Designing a minibinder for a Mycolicibacterium insubricum protein kinase

How does a small protein grip a surface where greasy side chains lie among amides, charges and exposed backbone? Covering the greasy parts sheds water favorably, but any polar group buried along the way needs a new partner. That is the problem posed by this site on a serine/threonine protein kinase from Mycolicibacterium insubricum, whose sequence here may represent a single domain. All structures and binding effects below are computed predictions, and none is an experimental measurement.

Target sequence: MLPPGIDGNGCAPDTAGSTQPSIVCKGSGTAGDPSRLTLTGAGDKAGLDAAFNQVVNRTKVVLCPGNIQSPGPWRRSAAPQVSAGTLMCGWQDKTPVVAWTDESRLLVVVAEGAPGVDALTALYRWWTTHS

Starting binder, 64 residues: MKVVYIIVEGKRFEVEADPDTTYSISGRLSDGNSVTIWVRGNTIKIFIFDKDTKEAIKVYEIKL

Structure prediction before any mutation:
Amino acid sequence: MLPPGIDGNGCAPDTAGSTQPSIVCKGSGTAGDPSRLTLTGAGDKAGLDAAFNQVVNRTKVVLCPGNIQSPGPWRRSAAPQVSAGTLMCGWQDKTPVVAWTDESRLLVVVAEGAPGVDALTALYRWWTTHS
Amino acid sequence: MKVVYIIVEGKRFEVEADPDTTYSISGRLSDGNSVTIWVRGNTIKIFIFDKDTKEAIKVYEIKL
């Protein structure tokens, strides 16, 4: 199952030999959109959290734009009283990253943007409009 | 459920660890740096963010 705004036609299975099912989707090419999305499925919450922690461990974690807690809970606008998962902002080398879990779908999603001074802010803004 | 107390640069945080929950606690240190304590199951990860760069400059992990 894909996050809102992702067309399955641009996605392919990850050929990296991972033991967890992963899909890599190319970005639309629109400025401010991610250049790549990686979706990883987990079998349960413990596996979900472990997979997300692996992303955190390889990321230079920063506060999300606006000094937002990172890692921290995120909530759907339709159900703001219930945490939907955990969100983290950061950098993998010069690549901006916004990564999150969707606990109801048992997915880890990693969005990568193009490098640039304001690139994380643009990627985070994309995330806020598509979550 | 376990309750532990963590002291980060003189500031005390109360942490409740539960295998079924994931959450974060935030705080400000006296030097202006920020703290996130990320609690997931029996693992606690502590991030200290530089007040100017907003980058994690110290990361600690505690397993209960």

The target offers a helical stretch bearing D49, F52, N53, V56 and N57, and loop segments bearing K60 to L63 and Q69 to P71. The binder meets them with strands 3, 4 and 5 and the loop after strand 5. Edits always refer to binder residues, and their contact partners belong to the target. Each candidate is made from, and compared with, the best design so far.

1. What happens with R40E, K45I and A56S together? Prediction: computed binding goes down sharply. Originally, binder R40 and K45, on strands 4 and 5, hydrogen bond to target N53, with K45 also reaching N57, while loop residue A56 pairs its backbone with target V61. The candidate has no reliable placement. Losing the side-chain hydrogen bond donors is a plausible cause, but the edits cannot be separated.

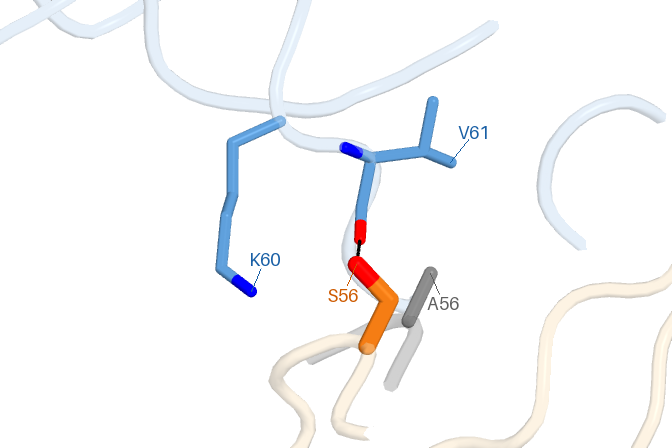
A56S beside target K60 and V61, with the old side chain gray, the new one orange and target residues blue. Each close-up shows one of several predicted models, with close polar atoms joined by dashes; the description keeps to bonds found in a majority of the models.

2. Does the loop edit D20N matter? Prediction: it is tolerated, with essentially no change. Aspartate and asparagine both only graze target K45, so the charge probably contributes little here. The starting design is retained.

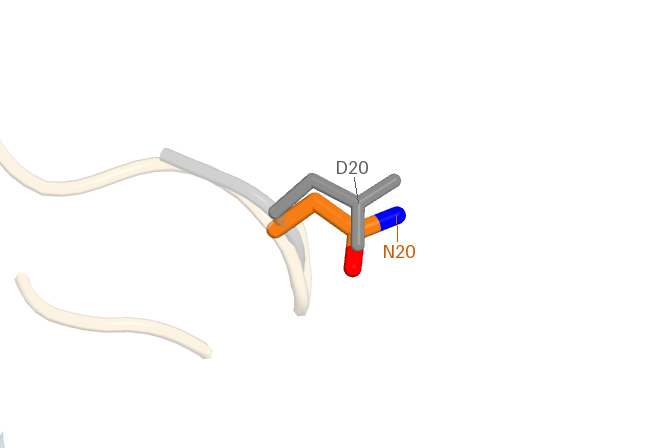
D20N, with no target residue near enough to be drawn.

3. How do R40F, E55D and A56K fare? Prediction: the set is predicted to weaken binding. F40 rests against target D49 and N53 without arginine's hydrogen bond. In the loop, E55 lies along target K60 and V62, whereas the shorter D55 only skims V62. K56 loses alanine's backbone bonds to K60 and V61, and binder T22 releases D49. A loosened loop could explain the decline, though no edit is isolated.

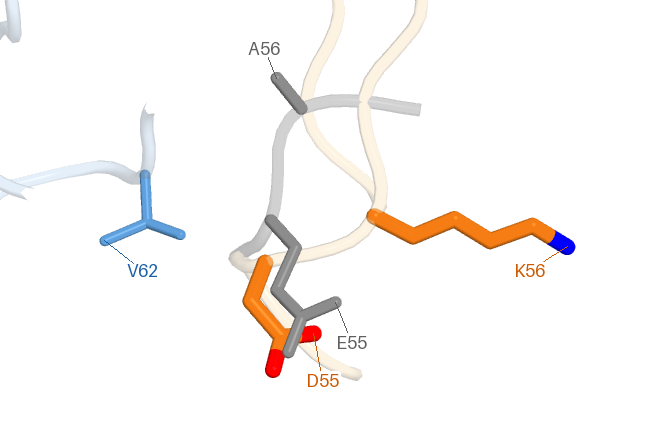
A56K and E55D near target V62, with the earlier binder superimposed on the candidate.

4. What does S24K do on strand 3? Prediction: it is severely damaging. Serine sits against target Q69 and hydrogen bonds to the P71 backbone. Lysine instead extends to G72, P73 and T86, bonding to T86. Meanwhile binder W38 leaves P71, and the bonds from binder T22 to target K45 and from binder S26 to Q69 disappear. The long side chain appears to gain its contacts by unsettling its neighbors.

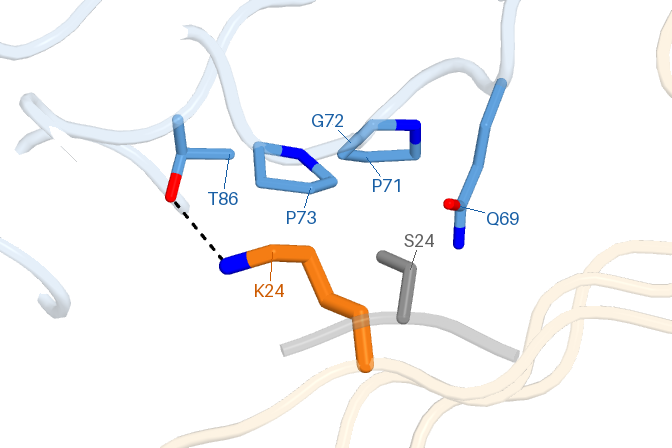
S24K among target Q69, P71, G72, P73 and T86.

5. What follows from S26M, F49Y and K54P? Prediction: this is expected to be a much weaker binder. Before the edits, S26 on strand 3 bonds to target Q69, F49 on strand 5 covers V61, V62 and L63, and loop residue K54 pairs its backbone with L63. No dependable complex emerges afterward. Proline lacks a backbone NH and restricts loop shape, which makes it one suspect among the three.

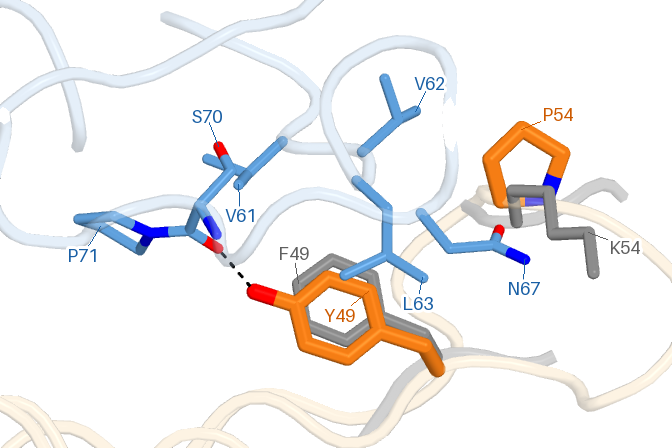
F49Y and K54P near target V61, V62, L63 and N67.

6. What about S26V alone? Prediction: computed binding goes down. Valine touches target Q69 but cannot make serine's side-chain hydrogen bond, and binder S24 also loses its close fit against Q69. In this setting, nonpolar contact apparently fails to repay those losses.

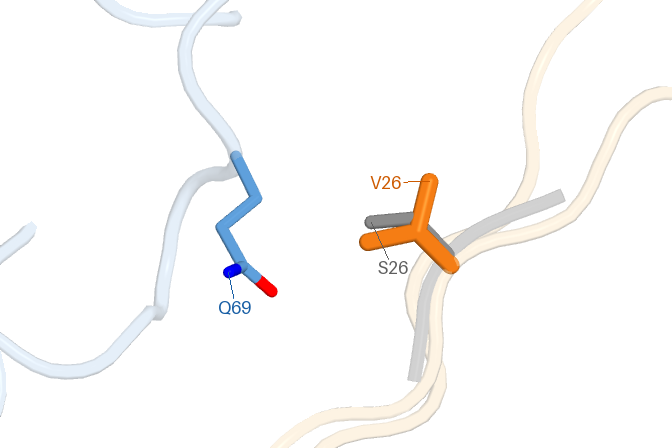
S26V beside target Q69.

7. How does the binder respond to W38S, F49M and K54V? Prediction: together they greatly diminish binding. W38, on strand 4, spans target F52, N53, V56 and P71, while F49 and K54 meet the loop around L63. The candidate cannot be positioned with confidence. Removing two aromatic rings may leave too little nonpolar surface, although no single edit can be blamed.

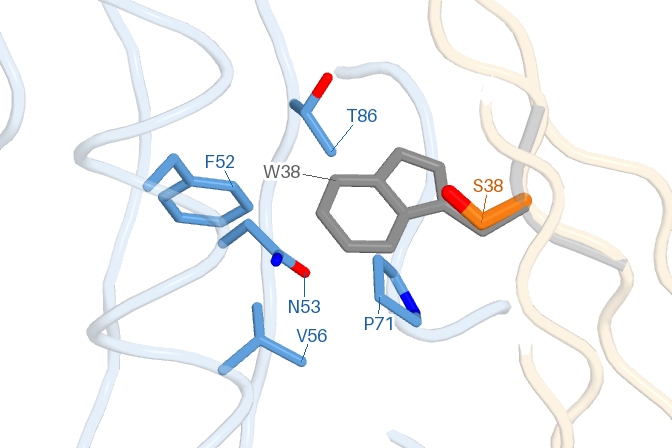
W38S near target F52, N53, V56 and P71, with the candidate overlaid on the earlier pose.

8. Where do D20E, S34A and F47Y lead? Prediction: the combination weakens binding. Positions 20 and 34 remain peripheral, brushing target K45 and L63 respectively. On strand 5, F47 contacts target V56, V61 and P71, but tyrosine loses V56. Binder K45 and S26 lose their bonds to N53 and Q69, despite new bonds forming at Q69 and S70. A hydroxyl may fit poorly in this greasy patch, though it is not tested alone.

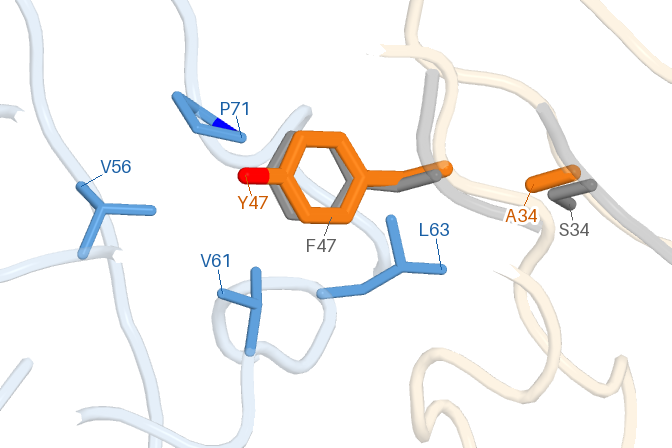
F47Y and S34A with target V56, V61, L63 and P71.

9. What is the effect of S26I, F47W and F49W? Prediction: computed binding falls steeply. The edits remove serine's hydroxyl beside target Q69 and enlarge both rings that meet V61. No trustworthy arrangement is found, so the new contacts are unknown. Crowding by the neighboring tryptophans is one possibility.

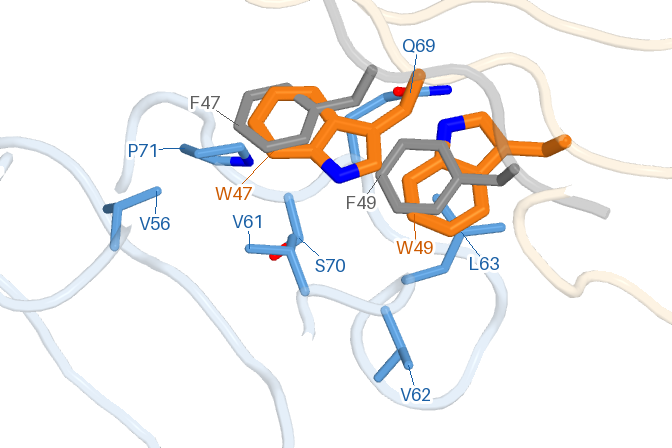
F49W and F47W near target V56, V61, V62, L63 and P71.

10. What do E14R, S24T and T36I bring? Prediction: they are predicted to strengthen binding. Position 14, on strand 2, has no persistent partner either way. T24 hydrogen bonds to target Q69 in place of serine's bond to the P71 backbone. On strand 4, I36 contacts Q69 as well as threonine's partner S70, and binder S26 settles against Q69. A snugger fit around that glutamine is a likely explanation, though credit belongs to the set. This becomes the best design so far, and all three edits carry forward.

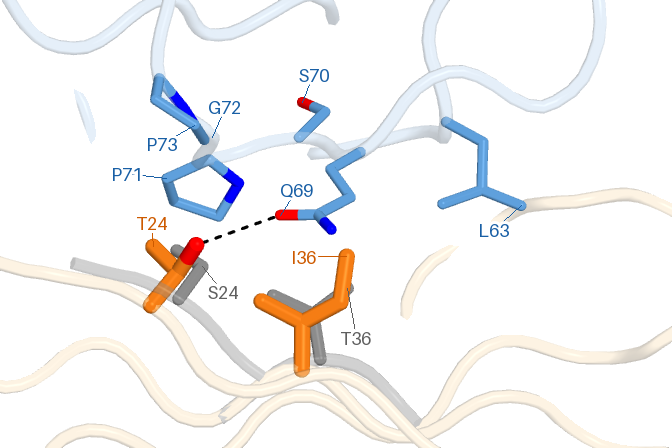
S24T and T36I with target Q69, S70 and P71.

11. What does F49S do by itself? Prediction: it diminishes binding. Phenylalanine covers target V61, V62 and L63, while serine reaches only L63. This lone edit suggests that covering the nonpolar loop is worth keeping.

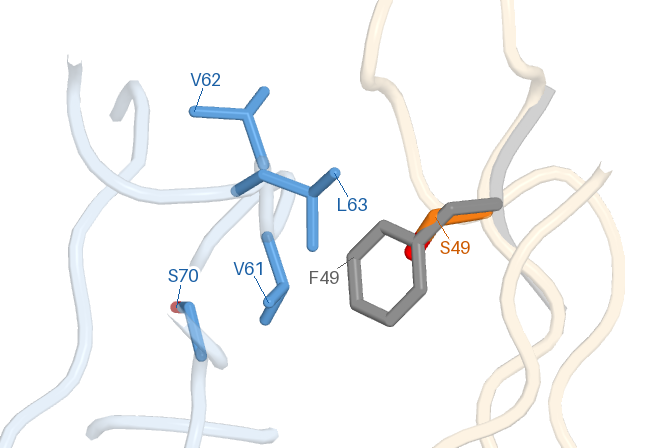
F49S beside target V61, V62 and L63.

12. How do I36A, W38Y and A56R turn out? Prediction: they are highly damaging. The edits shrink the side chain against target Q69 and S70, put a phenol beside F52 and P71, and add bulk where the binder loop meets V61. With no credible bound structure, the cause stays open. As with A56K, a long residue may disturb the backbone pairing.

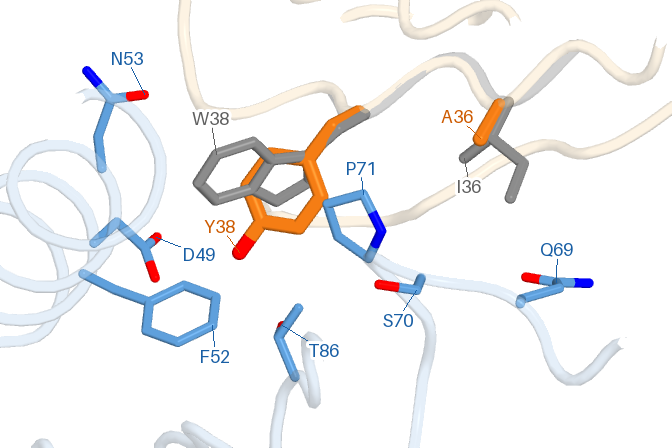
W38Y and I36A near target F52, Q69, S70 and P71, with the candidate overlaid on the earlier pose.

13. What changes with D20Q, S26T and I57E? Prediction: computed binding stays about level. Q20 remains marginal, and T26 touches target Q69 without serine's hydrogen bond. On strand 6, E57 turns a glancing contact with target K60 into a salt bridge. Exposed charge pairs often gain little over contact with water, or gains and losses may cancel here. The edits are not kept.

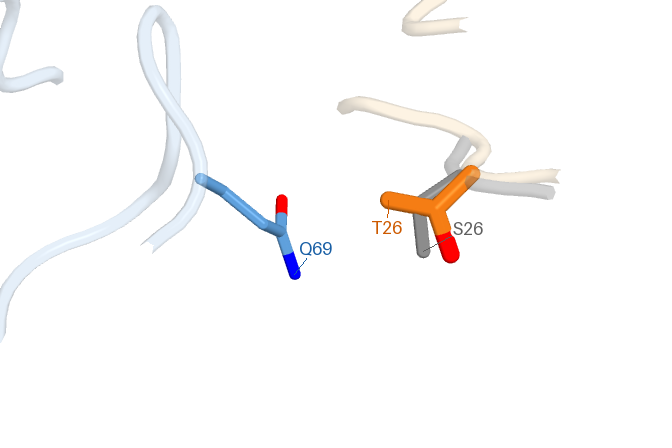
S26T beside target Q69.

14. What happens with F49R? Prediction: binding is expected to be far weaker. The ring's contacts with target V61, V62 and L63 give way to a complex too uncertain to interpret. Taken with F49S, this suggests that the patch needs nonpolar cover and that length cannot substitute when it brings a charge.

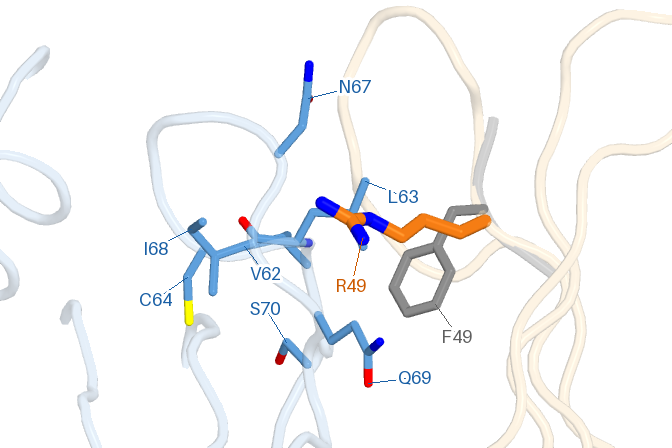
F49R near target V62, L63 and N67, with the candidate overlaid on the earlier pose.

15. How does S26V behave with T24 and I36 present? Prediction: it is tolerated, with no clear gain or loss. Valine again touches target Q69 and gives up the hydrogen bond. Unlike in candidate 6, binder T24 is available to bond with Q69, which may make serine dispensable. The best design so far is unchanged.

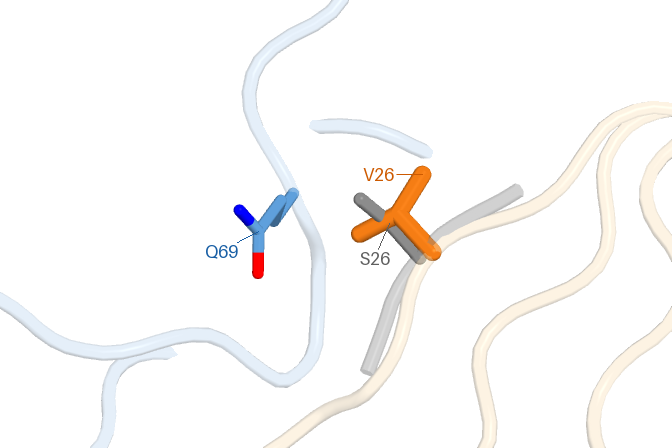
S26V next to target Q69.

16. What does R40F do alone? Prediction: it is predicted to boost binding. Arginine here lies against target D49 and N53 and hydrogen bonds to N53. Phenylalanine keeps both contacts without the bond. A rigid ring may cover this helix face at less cost than a flexible, well-hydrated arginine. The decline in candidate 3 therefore probably reflects its loop edits or different background. F40 is carried forward.

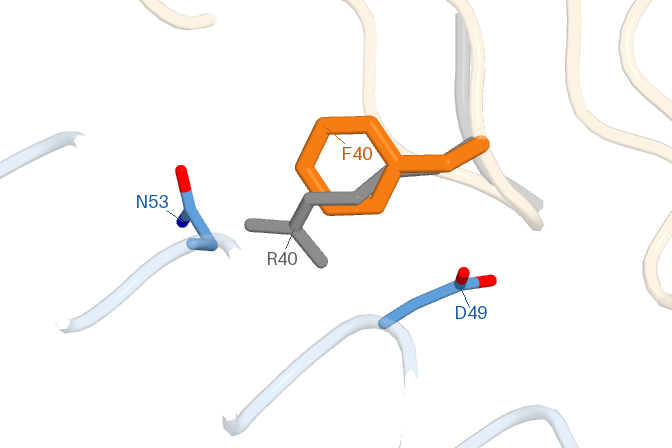
R40F against target D49 and N53.

17. What comes of W38H, K54T and E55Y? Prediction: this is expected to be a weaker binder. H38 keeps target F52 and P71 and adds T86, but loses N53 and V56. T54 preserves the backbone pairing with L63 while dropping lysine's bond to N67. Y55 retains K60 and V62. Histidine's polarity or the missing N67 bond could contribute.

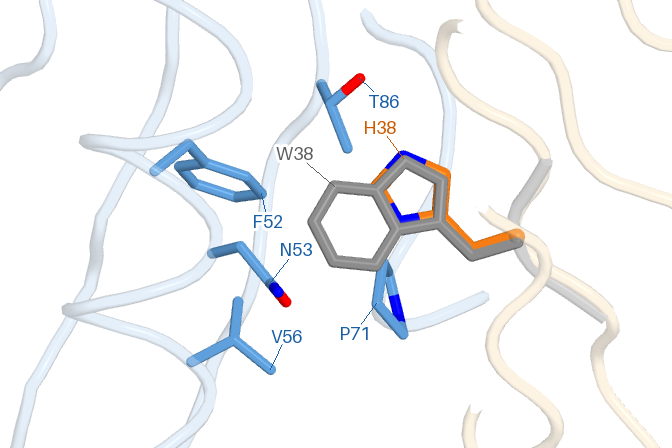
W38H among target F52, N53, V56, P71 and T86.

18. And D20N, S26V and W38L together? Prediction: computed binding goes up. N20 remains peripheral, and V26 rests on target Q69. Of tryptophan's partners, L38 keeps only P71, yet hydrogen bonds appear from the backbones of binder T21 and G41 to target K45 and D49, and from binder T22 to E103. D20N and S26V are each neutral in their latest solo tests, so leucine may be letting the binder sit closer, although it is never isolated. All three edits join the best design so far.

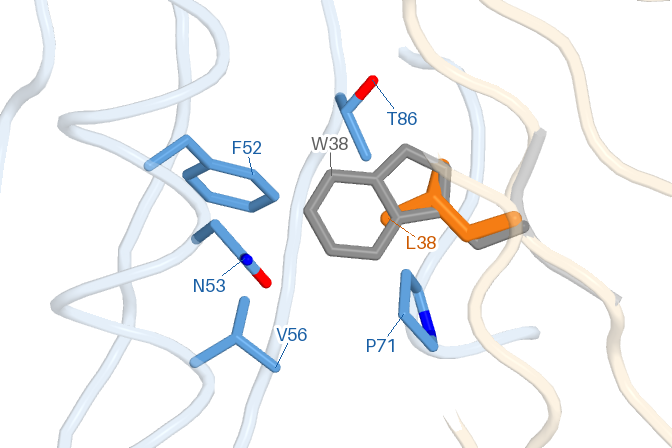
W38L among target F52, N53, V56, P71 and T86.

19. What results from N20H, F47Y and E61Y? Prediction: the set weakens binding drastically, and the binder docks differently. H20 loses its slight contact with target K45, and position 61, on strand 6, loses its hydrogen bond to N53. Y47 abandons V56, V61 and P71 for target A12, P13, I23 and the C11 backbone. Both candidates containing F47Y decline, which casts suspicion on it without proving it responsible.

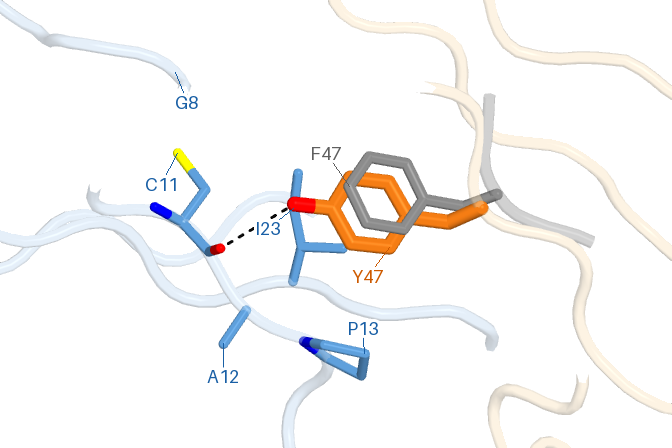
F47Y near target C11, A12, P13 and I23, with the earlier binder superimposed on the candidate.

Candidate 18 is the best overall, carrying E14R, D20N, S24T, S26V, T36I, W38L and R40F. It is expected to be a much stronger binder than the starting design, and its interface is modelled with confidence.

Final binder: MKVVYIIVEGKRFRVEADPNTTYTIVGRLSDGNSVIILVFGNTIKIFIFDKDTKEAIKVYEIKL

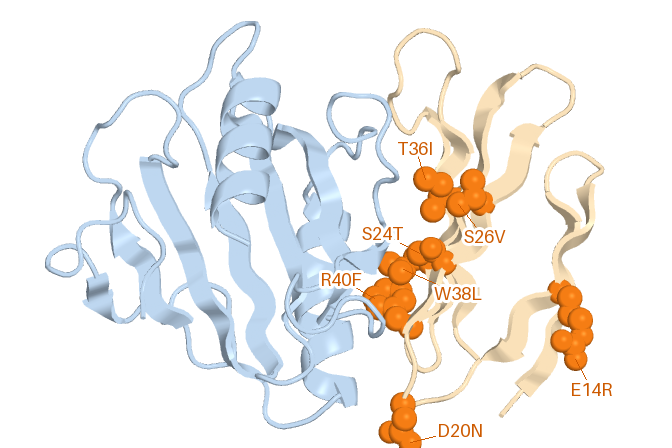
The whole final complex, with the target pale blue, the binder pale orange and side chains that differ from the start as orange spheres.

What does this target want? The predictions favor phenylalanines at binder positions 47 and 49, covering target V56, V61, V62, L63 and P71, with the clearest evidence at 49. Beside them, they favor a loop whose backbone at K54 and A56 pairs with the target's. Around target Q69, the preferred arrangement is a small hydrogen-bonding T24 with nonpolar V26 and I36. Binder L38 meets P71 and F40 covers D49 and N53, while binder K45 and E61 supply hydrogen bonds to that helix, and T21, T22 and G41 add polar contacts nearby.

The predictions argue against lysine at 24 and small polar or charged residues at 49. More tentatively, because the edits come in groups, they disfavor tyrosine or tryptophan at 47, proline at 54 and long side chains at 56. Position 20 seems to matter little. Contact number alone is a poor guide, since the favored design gives up several of tryptophan's contacts, and a side chain's value can depend on its neighbors.